# A two-helix interface on an IDEAL domain-containing protein

## The covered surface

The surface covered by the binder was a mixed patch of helix, strand and loop on an IDEAL domain-containing protein from Bacillaceae. It carried acidic and basic side chains close together, with a phenylalanine, a proline and a methionine among them. The binder was a minibinder that met this patch mainly through its second and third helices. No binding was measured at any point: the structures, the contacts and every effect on affinity described here are computed predictions.

Target sequence: MKDLWTFGKLSKNDLNDTPHGILKMQADFFEKRVGDTLFIKLNTKRLKNSDIEYGLATSFEIVAPMLDGYTYTLFTLYSQPEHDYPVAIDRNIKDDEEFEDLDPETFDFVAKSEEDFLKNLQEIFSSPSTNSVIRNLYSKSYVSEKY

Starting binder sequence: GLNSNGGIVTVYVPLMEENLEPSAKAFEEVLKGKVDFEVGVTKDGYLIVPIAKDKTEDEQREIIRLVSRKLLDDVNITTEELVAVYYQMRRLVQ

Predicted complex (target, then binder):
């Protein structure tokens, strides 16, 4: 049987400029700063509602194992499966019912390029609210060590 | 316990049987260069992750971070499962 596939070699390093690749690198940077105290978890799920242009939602979550696994969602990334961009970011956490009635006008950011996406992430990661959450989860985890 | 020259700790990871072998190989790759060890899987669902006591606290915490990261990435474990495994590993930190 002839192999009919024509796509080339795929490597994780070749995907570093995609939105999800960028989030993975940022998660790695975060974890090097906080050691084993806090972790980033990326969760992707398919959106049910086909009325919007985005088909996937990826949550960017901070996990604190020493706080019984307390999980804080920093934002949700909305993307199309077939394209790197555009992507949208929303810091308002939604349940399953809300995903059926998403209003794109309420998203915090829409990025049409890598440059736009990085600017959006910089705003989120440098915000006082983000810094406060991280500081509080870290210090509470440190005090709560059970050895 | 472990002797003063280091030791090997078996970490129980509550994985489905079909995930044990791929997980062991993935952990071996992630920990390459951090420990001089072989990662294995027992028929009872244990991962064998050697964590030597002759390493510094910072080195031990880095091993915990890498194992925890891999569990979150490749095994899609629940938060409760992560906490259980994390606690087992943290008992080794000096």
């Amino acid at each position: 049987m002839k192999d009919l596939w024509t796509f080339g070699k795929l490597s994780k390093n070749d995907l570093n400029d995609t939105p999800h690749g960028i989030l993975k690198m940022q998660a790695d940077f975060f974890e090097k700063r906080v050691g084993d105290t806090l972790f980033i978890k990326l969760n992707t799920k398919r959106l049910k509602n086909s009325d919007i242009e985005y088909g996937l939602a990826t949550s960017f979550e901070i996990v604190a194992p020493m706080l019984d696994g307390y999980t804080y969602t920093l934002f949700t990334l909305y993307s199309q499966p077939e394209h790197d961009y555009p992507v949208a970011i929303d810091r308002n956490i939604k349940d399953d019912e809300e995903f059926e009635d998403l209003d794109p006008e309420t998203f915090d950011f829409v990025a049409k390029s890598e440059e736009d996406f990085l600017k959006n992430l910089q705003e989120i990661f440098s915000s006082p609210s983000t810094n406060s959450v991280i500081r509080n989860l870290y210090s509470k985890s440190y005090v709560s060590e059970k050895y | 316990g472990l002797n003063s020259n280091g030791g090997i700790v078996t970490v129980y990871v509550p994985l489905m049987e079909e995930n044990l072998e791929p997980s062991a190989k993935a952990f071996e790759e992630v920990l390459k260069g951090k420990v001089d060890f072989e990662v294995g899987v027992t028929k009872d669902g244990y991962l064998i992750v050697p964590i030597a006591k002759d390493k510094t606290e910072d080195e031990q915490r880095e091993i915990i971070r890498l194992v925890s990261r891999k569990l979150l990435d490749d095994v899609n474990i629940t938060t409760e499962e992560l906490v259980a495994v994390y606690y087992q590993m943290r008992r080794l930190v000096q």

In the starting model, helix 2 of the binder ran past the target's Glu31, Asp36 and Phe39. The binder's Arg61 formed salt bridges with the target's Asp36 and Glu145, Arg69 paired with Glu31, and Leu72 lay against Phe39 and Lys41. On helix 3, the binder's Tyr86 hydrogen-bonded to the backbone of the target's Asp36 and rested on Phe39, Pro65 and Met66, while Arg90 also paired with Asp36 and Glu145.

## Helix 2 beside Glu31 and Phe39

The first variant combined R65D and R69E, both on helix 2 of the binder. Together they were expected to lower affinity for the target. Arg65 had lain against the target's Glu31, Gly35 and Asp36, and Arg69 had formed a salt bridge with Glu31 and a hydrogen bond to the backbone of Ile40. The variant's complex could not be placed reliably, so its new contacts cannot be read. The likely reason is charge, since both mutations set an acidic side chain where a basic one had faced acidic target residues. The two effects cannot be separated, and neither mutation was kept.

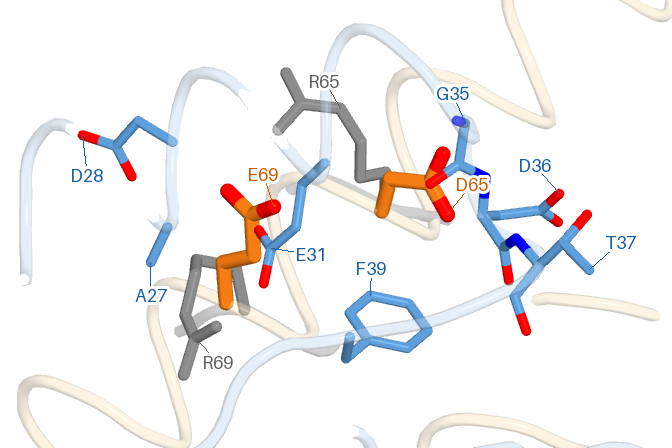
R65D and R69E laid onto the earlier design's pose, near the target's Glu31, Asp36 and Phe39, with the old side chains gray, the new ones orange and the target's residues blue. Only one of the repeated predictions is pictured each time, with dashes for its possible hydrogen bonds; the text follows the consensus of the predictions, so the two can differ.

The next variant carried S68M, also on helix 2. In the presence of S68M, predicted binding to the target appeared enhanced. Both the old serine and the new methionine touched the target's Phe39, but methionine is larger and nonpolar, which probably suits an aromatic neighbor better. The model also shifted nearby: the binder's Arg65 moved from Gly35 and Asp36 toward Lys32, a residue of like charge, and Tyr86 lost its packing on Asp36. S68M was carried forward in the best design so far.

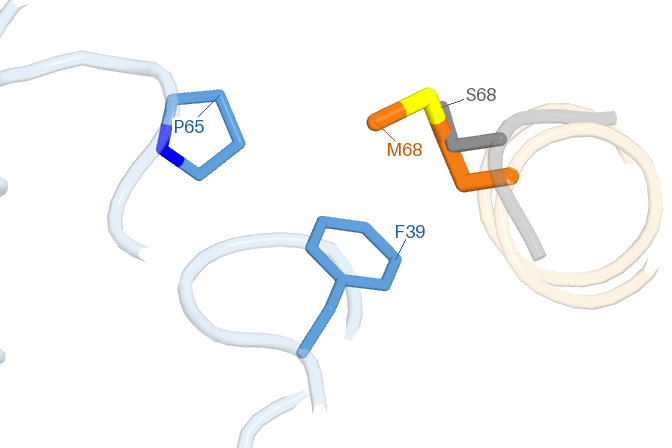
S68M beside the target's Phe39 and Pro65.

## Both helices around Phe39 and Asp36

L82F lay on helix 3. For this variant, binding to the target probably persisted unchanged, according to the model. Leu82 had only grazed the target's Val63, whereas the phenylalanine reached Phe39, Val63 and Pro65. The larger aromatic ring plausibly explains the wider contact, but that contact brought no predicted advantage. Leu82 was retained.

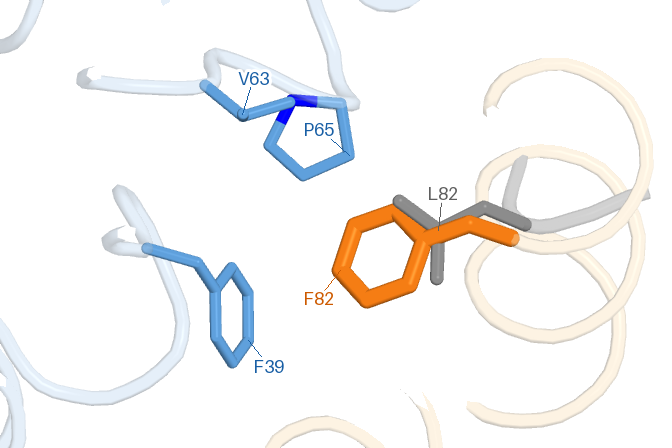
L82F near the target's Phe39, Val63 and Pro65.

D73Y on helix 2 was then paired with R90G on helix 3. For this variant, the predicted change in affinity was a loss. Asp73 had made only slight contact with the target's Lys24, while Arg90 had held salt bridges with Asp36 and Glu145. The new complex had no dependable placement, so the fate of those contacts is unknown. Glycine has no side chain with which to replace the arginine, which may have contributed, but the pairing leaves the cause open. Both mutations were dropped.

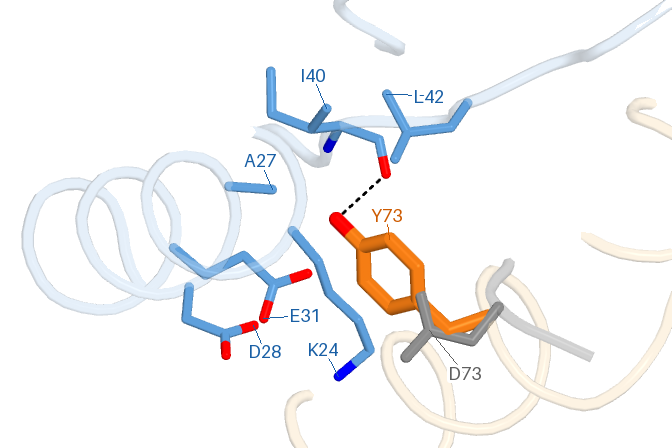
D73Y near the target's Lys24, Glu31 and Leu42.

Residue 68 was revisited with M68W, made on the methionine already adopted. The M68W mutation was predicted to compromise affinity for the target. Methionine had rested on the target's Phe39; with tryptophan, the model no longer settled on a trustworthy arrangement. Tryptophan is much bulkier, and a poor fit in the space beside Phe39 is a reasonable inference, though not one the model shows directly. Met68 remained.

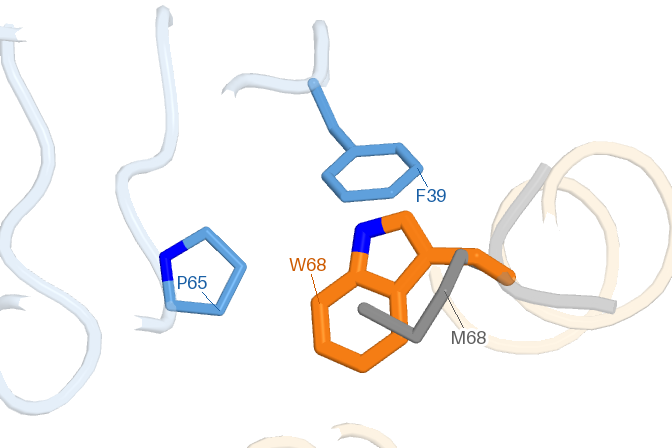
M68W beside the target's Phe39 and Pro65.

D73Y returned, this time with R90E. The predicted binding call for the pair against the target was no change. Tyr73 now lay against the target's Lys24 and Leu42 and hydrogen-bonded to the backbone of Ile40, contacts that Asp73 had not made. Glu90, in contrast, gave up the salt bridges of Arg90 and sat near Glu145, which has the same charge. The gains at one position may have offset the losses at the other. Arg69 also exchanged its hydrogen bond to the backbone of Ile40 for one to the backbone of Lys24. The best design so far was left as it was.

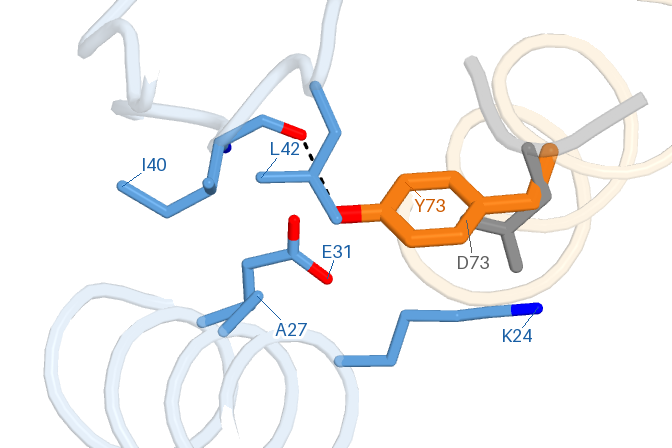
D73Y near the target's Lys24, Ile40 and Leu42.

Y87I and R90N, both on helix 3, formed the next variant. They were expected to leave affinity for the target intact. Tyr87 had made light contact with the target's Pro65 and Met66, and Ile87 kept only the touch on Met66. Asn90 is uncharged and lost the salt bridges of Arg90, retaining slight contact with Met66 and Glu145. Meanwhile the binder's Tyr86 gained a hydrogen bond to Asp36 and packing against it, which may have compensated. Neither mutation was adopted.

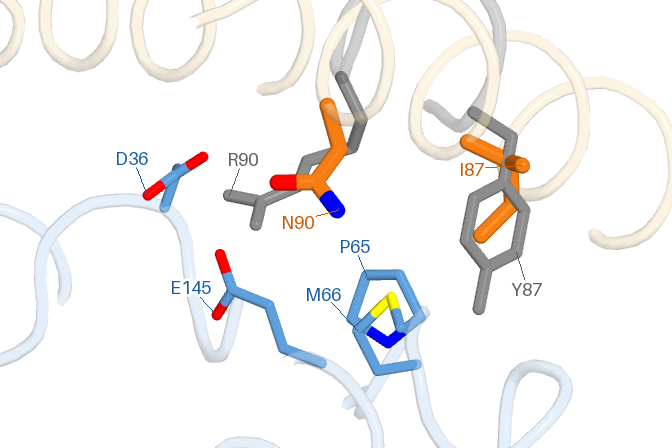
Y87I and R90N near the target's Asp36, Pro65, Met66 and Glu145.

M68Q placed a polar side chain of similar length at residue 68. In the presence of M68Q, predicted binding to the target appeared unaffected. Glutamine still rested on the target's Phe39, as methionine had, so a side chain of this size may serve there even when it is polar. The binder's Arg65 and Tyr86 also regained contact with Asp36, while Thr79 lost its contact with Gly69. Met68 was kept.

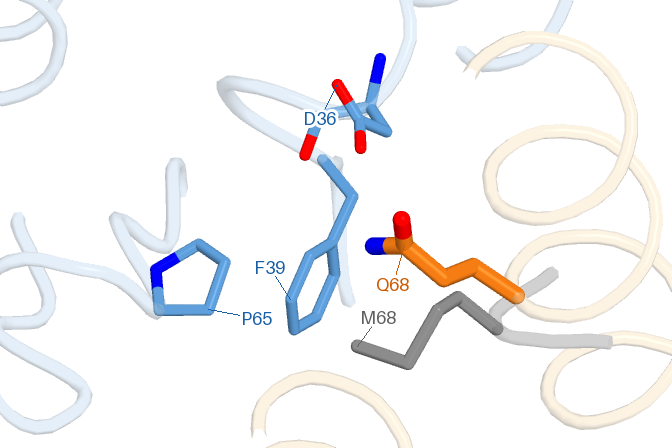
M68Q near the target's Asp36, Phe39 and Pro65.

M68W was next combined with L72K, one helical turn further along helix 2. For this double variant, binding to the target probably deteriorated, again as a prediction. Met68 had lain on the target's Phe39, and Leu72 on Phe39 and Lys41. The complex could not be placed with confidence. Lysine would bring a positive charge close to the target's Lys41, an unfavorable match, but M68W had already been predicted to weaken binding by itself, so nothing firm can be said about L72K. Both were set aside.

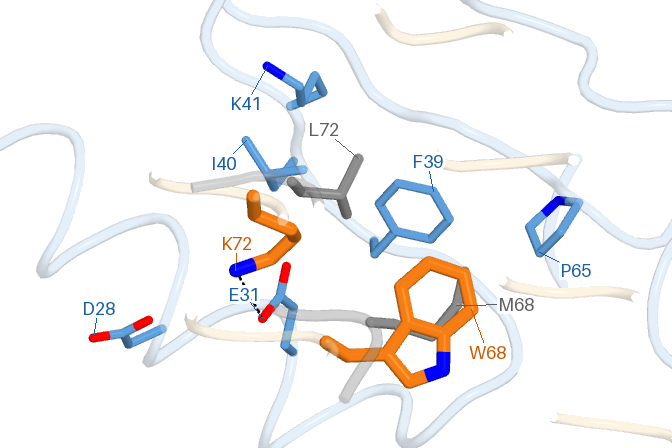
M68W and L72K near the target's Phe39, Ile40 and Lys41.

R61Q, on helix 2, was examined alone. The predicted change in affinity was none of note. Arg61 had packed against the target's Asp36 and formed a salt bridge with it; Gln61 kept the packing but, being uncharged, could not keep the salt bridge. The remaining contact may have been enough in this setting. Arg61 stayed in place.

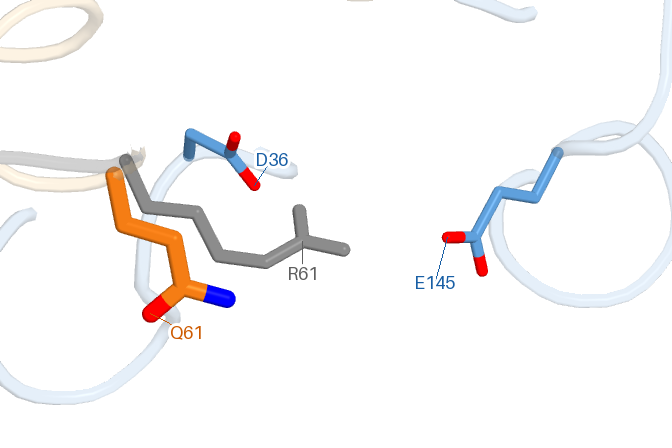
R61Q near the target's Asp36 and Glu145.

## Strand 3 and the end of helix 3

P50K, on the binder's third strand, was paired with V93L, near the end of helix 3. The two mutations together were predicted to boost affinity for the target by a large margin. Neither Pro50 nor Lys50 made lasting contact with the target. Val93 had made none either, and Leu93, which is slightly larger, only brushed Asp36. Elsewhere, the binder's Arg65 regained contact with Gly35 and moved out of Lys32's immediate range, and Arg90 settled against Glu145. These modest changes do not account for so large an effect, and the credit cannot be divided between the two. Both P50K and V93L joined S68M in the best design so far.

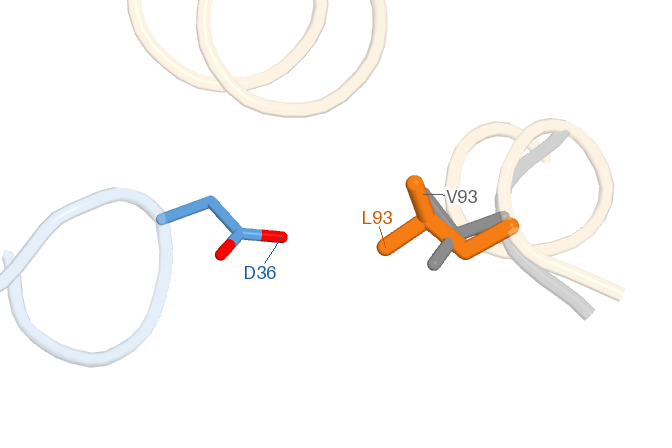
V93L near the target's Asp36.

## The Pro65 loop and the Glu31 helix

V83M and Y86F were introduced together on helix 3. The predicted binding call for this variant was a loss. Val83 had only skimmed the target's Pro65, Asp68 and Gly69, and the larger Met83 lay more fully on Pro65 and Gly69. Phe86 kept the aromatic contacts with Phe39, Pro65 and Met66, and added packing on Asp36. It lacks tyrosine's hydroxyl, however, and the hydrogen bond to the backbone of Asp36 disappeared. That missing bond is a plausible cause, although V83M may have played a part. Val83 and Tyr86 were retained.

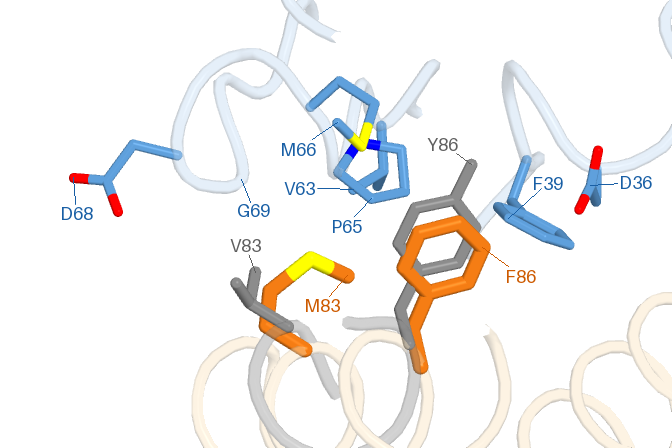
V83M and Y86F near the target's Asp36, Phe39, Pro65 and Gly69.

R65Y and K70R were combined on helix 2. They were expected to lower affinity for the target severely. Arg65 had formed a salt bridge with the target's Asp28 and lain along Glu31, Lys32 and Gly35. Tyr65 instead hydrogen-bonded to Glu31 and packed on Glu31 and Phe39. Lys70 had stood near Lys12, a residue of like charge, and Arg70 made no lasting contact. Loss of the positive charge at residue 65 is the more evident drawback, though the pairing prevents a firm assignment. Neither mutation was kept.

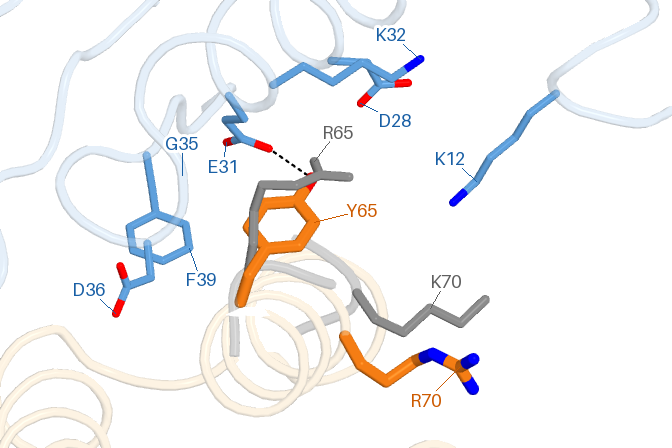
R65Y and K70R near the target's Lys12, Asp28, Glu31 and Phe39.

K70R appeared again, now with Y86F. In the presence of both, predicted binding to the target appeared diminished. Arg70 once more lost the proximity to the target's Lys12. Phe86 again packed on Asp36, Phe39, Pro65 and Met66 without the hydrogen bond to the backbone of Asp36. The absent hydroxyl fits this result as it did the earlier one, but K70R had also been part of a losing pair, so the evidence remains indirect. The best design so far was unchanged.

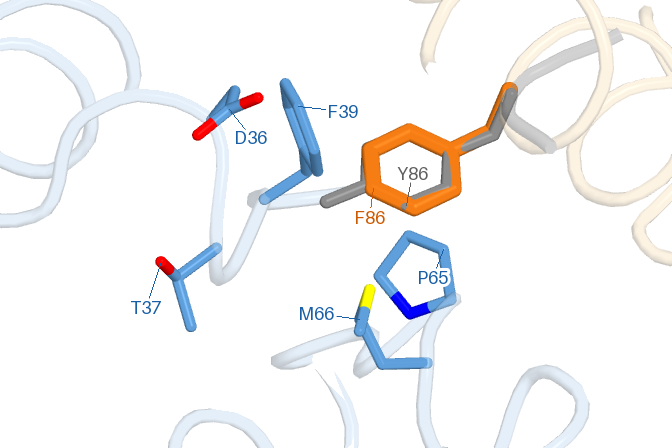
Y86F near the target's Asp36, Phe39, Pro65 and Met66.

I77L, in the loop between the two helices, was paired with V83R on helix 3. For this variant, binding to the target probably deteriorated greatly, in the model's estimate. Ile77 had made slight contact with the target's Lys41, which Leu77 lost. Arg83 packed on Asp68 and formed a salt bridge with it, an apparently favorable match of charges. The contacts therefore do not explain the size of the loss. Both original residues were kept.

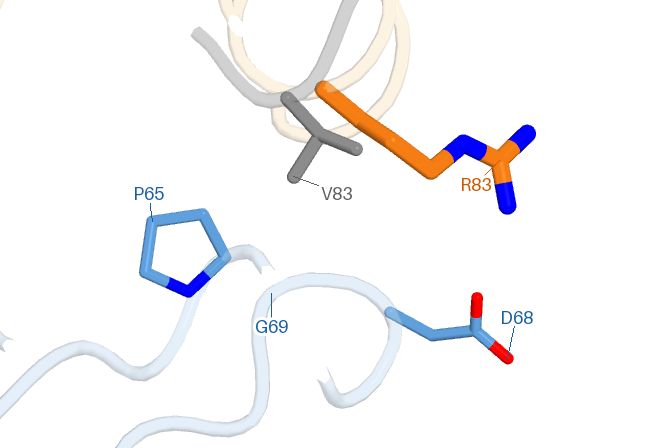
V83R near the target's Pro65, Asp68 and Gly69.

R61Q was tried again, together with L82V on helix 3. The predicted change in affinity was a large loss. Arg61 had by now paired with both Asp36 and Glu145 of the target; Gln61 packed on Asp36 and hydrogen-bonded to it, but the salt bridges were gone. Neither Leu82 nor Val82 made lasting contact. Since R61Q alone had been predicted neutral in an earlier design, the lost charge is not a sufficient explanation, and the contacts leave the contribution of L82V unclear. Arg61 and Leu82 remained.

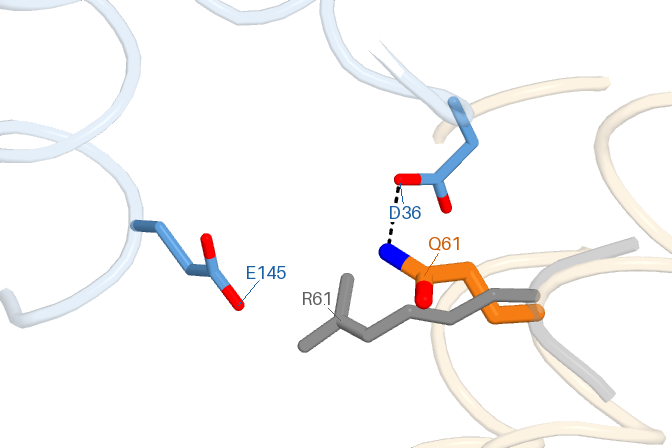
R61Q near the target's Asp36 and Glu145.

## Residues 84 and 88 of helix 3

A84K and Q88E were introduced together on helix 3. The pair was predicted to boost affinity for the target. None of the old or new side chains made lasting contact with the target, so the interface offers no direct explanation. Opposite charges four residues apart on a helix can attract each other, and Lys84 and Glu88 may have steadied the binder in this way. The binder's Lys70 also moved away from the target's Lys12. Both mutations were accepted.

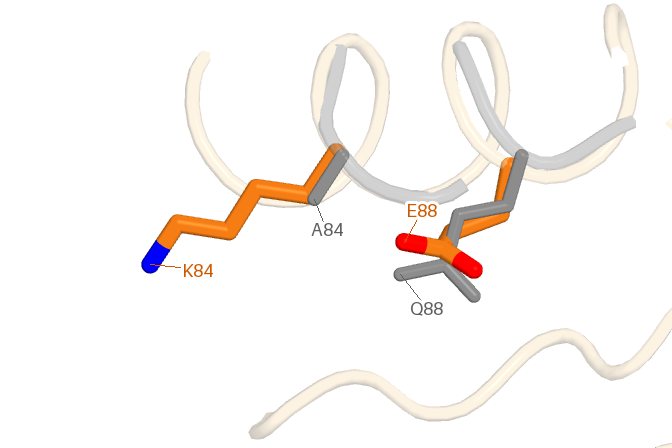
A84K and Q88E on the binder, with no target residue close enough to be drawn.

## The resulting design

The overall best design carried S68M, P50K, V93L, A84K and Q88E, and its predicted binding was far better than that of the starting design.

Final binder sequence: GLNSNGGIVTVYVPLMEENLEPSAKAFEEVLKGKVDFEVGVTKDGYLIVKIAKDKTEDEQREIIRLVMRKLLDDVNITTEELVKVYYEMRRLLQ

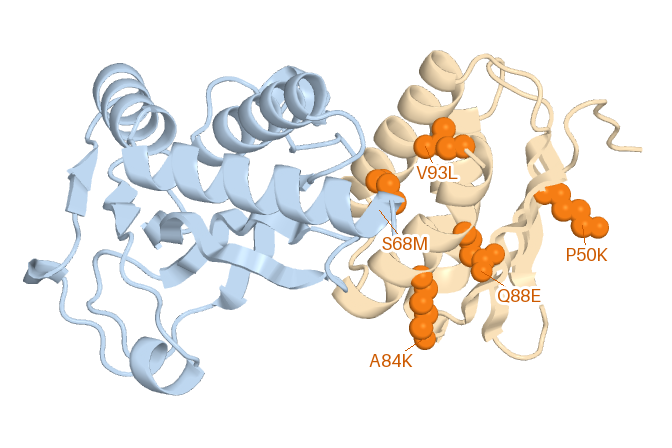
The whole final complex, with the target pale blue, the binder pale orange and the side chains that differ from the start shown as orange spheres.

## What this target wants from a binder

The predictions favored basic side chains on helix 2 facing the target's acidic residues. In the final model, the binder's Arg61 paired with Asp36 and Glu145, Arg69 paired with Glu31, and Arg65 lay against Glu31 and Gly35. Replacing Arg65 accompanied a loss each time, and replacing Arg69 did so in its only test, but always alongside another mutation. Arg61 was less clear-cut: glutamine was tolerated alone, yet formed part of a strongly unfavorable pair later.

Against the target's Phe39, the predictions favored a side chain of middling size at residue 68. Methionine improved on serine, glutamine matched methionine, and tryptophan was best avoided. Leu72 also covered Phe39 and Lys41; its replacement by lysine was never tested apart from M68W.

On helix 3, a tyrosine at residue 86 was favored, combining aromatic contact with Phe39, Pro65 and Met66 and a hydrogen bond to the backbone of Asp36. Phenylalanine there belonged to a losing pair on both occasions. Val83 was also best left alone, since methionine and arginine each appeared in losing pairs. Arg90 formed salt bridges in the final model, but asparagine and glutamate were tolerated in pairs, so its charge did not seem indispensable; glycine was the doubtful choice.

Finally, new contact was not a reliable guide. L82F broadened the interface without predicted benefit, and V83R gained a salt bridge within a variant that lost heavily. Conversely, P50K with V93L, and A84K with Q88E, brought predicted gains with little or no added contact. The predictions thus favored preserving the charged and aromatic core of the interface while also attending to binder residues outside it.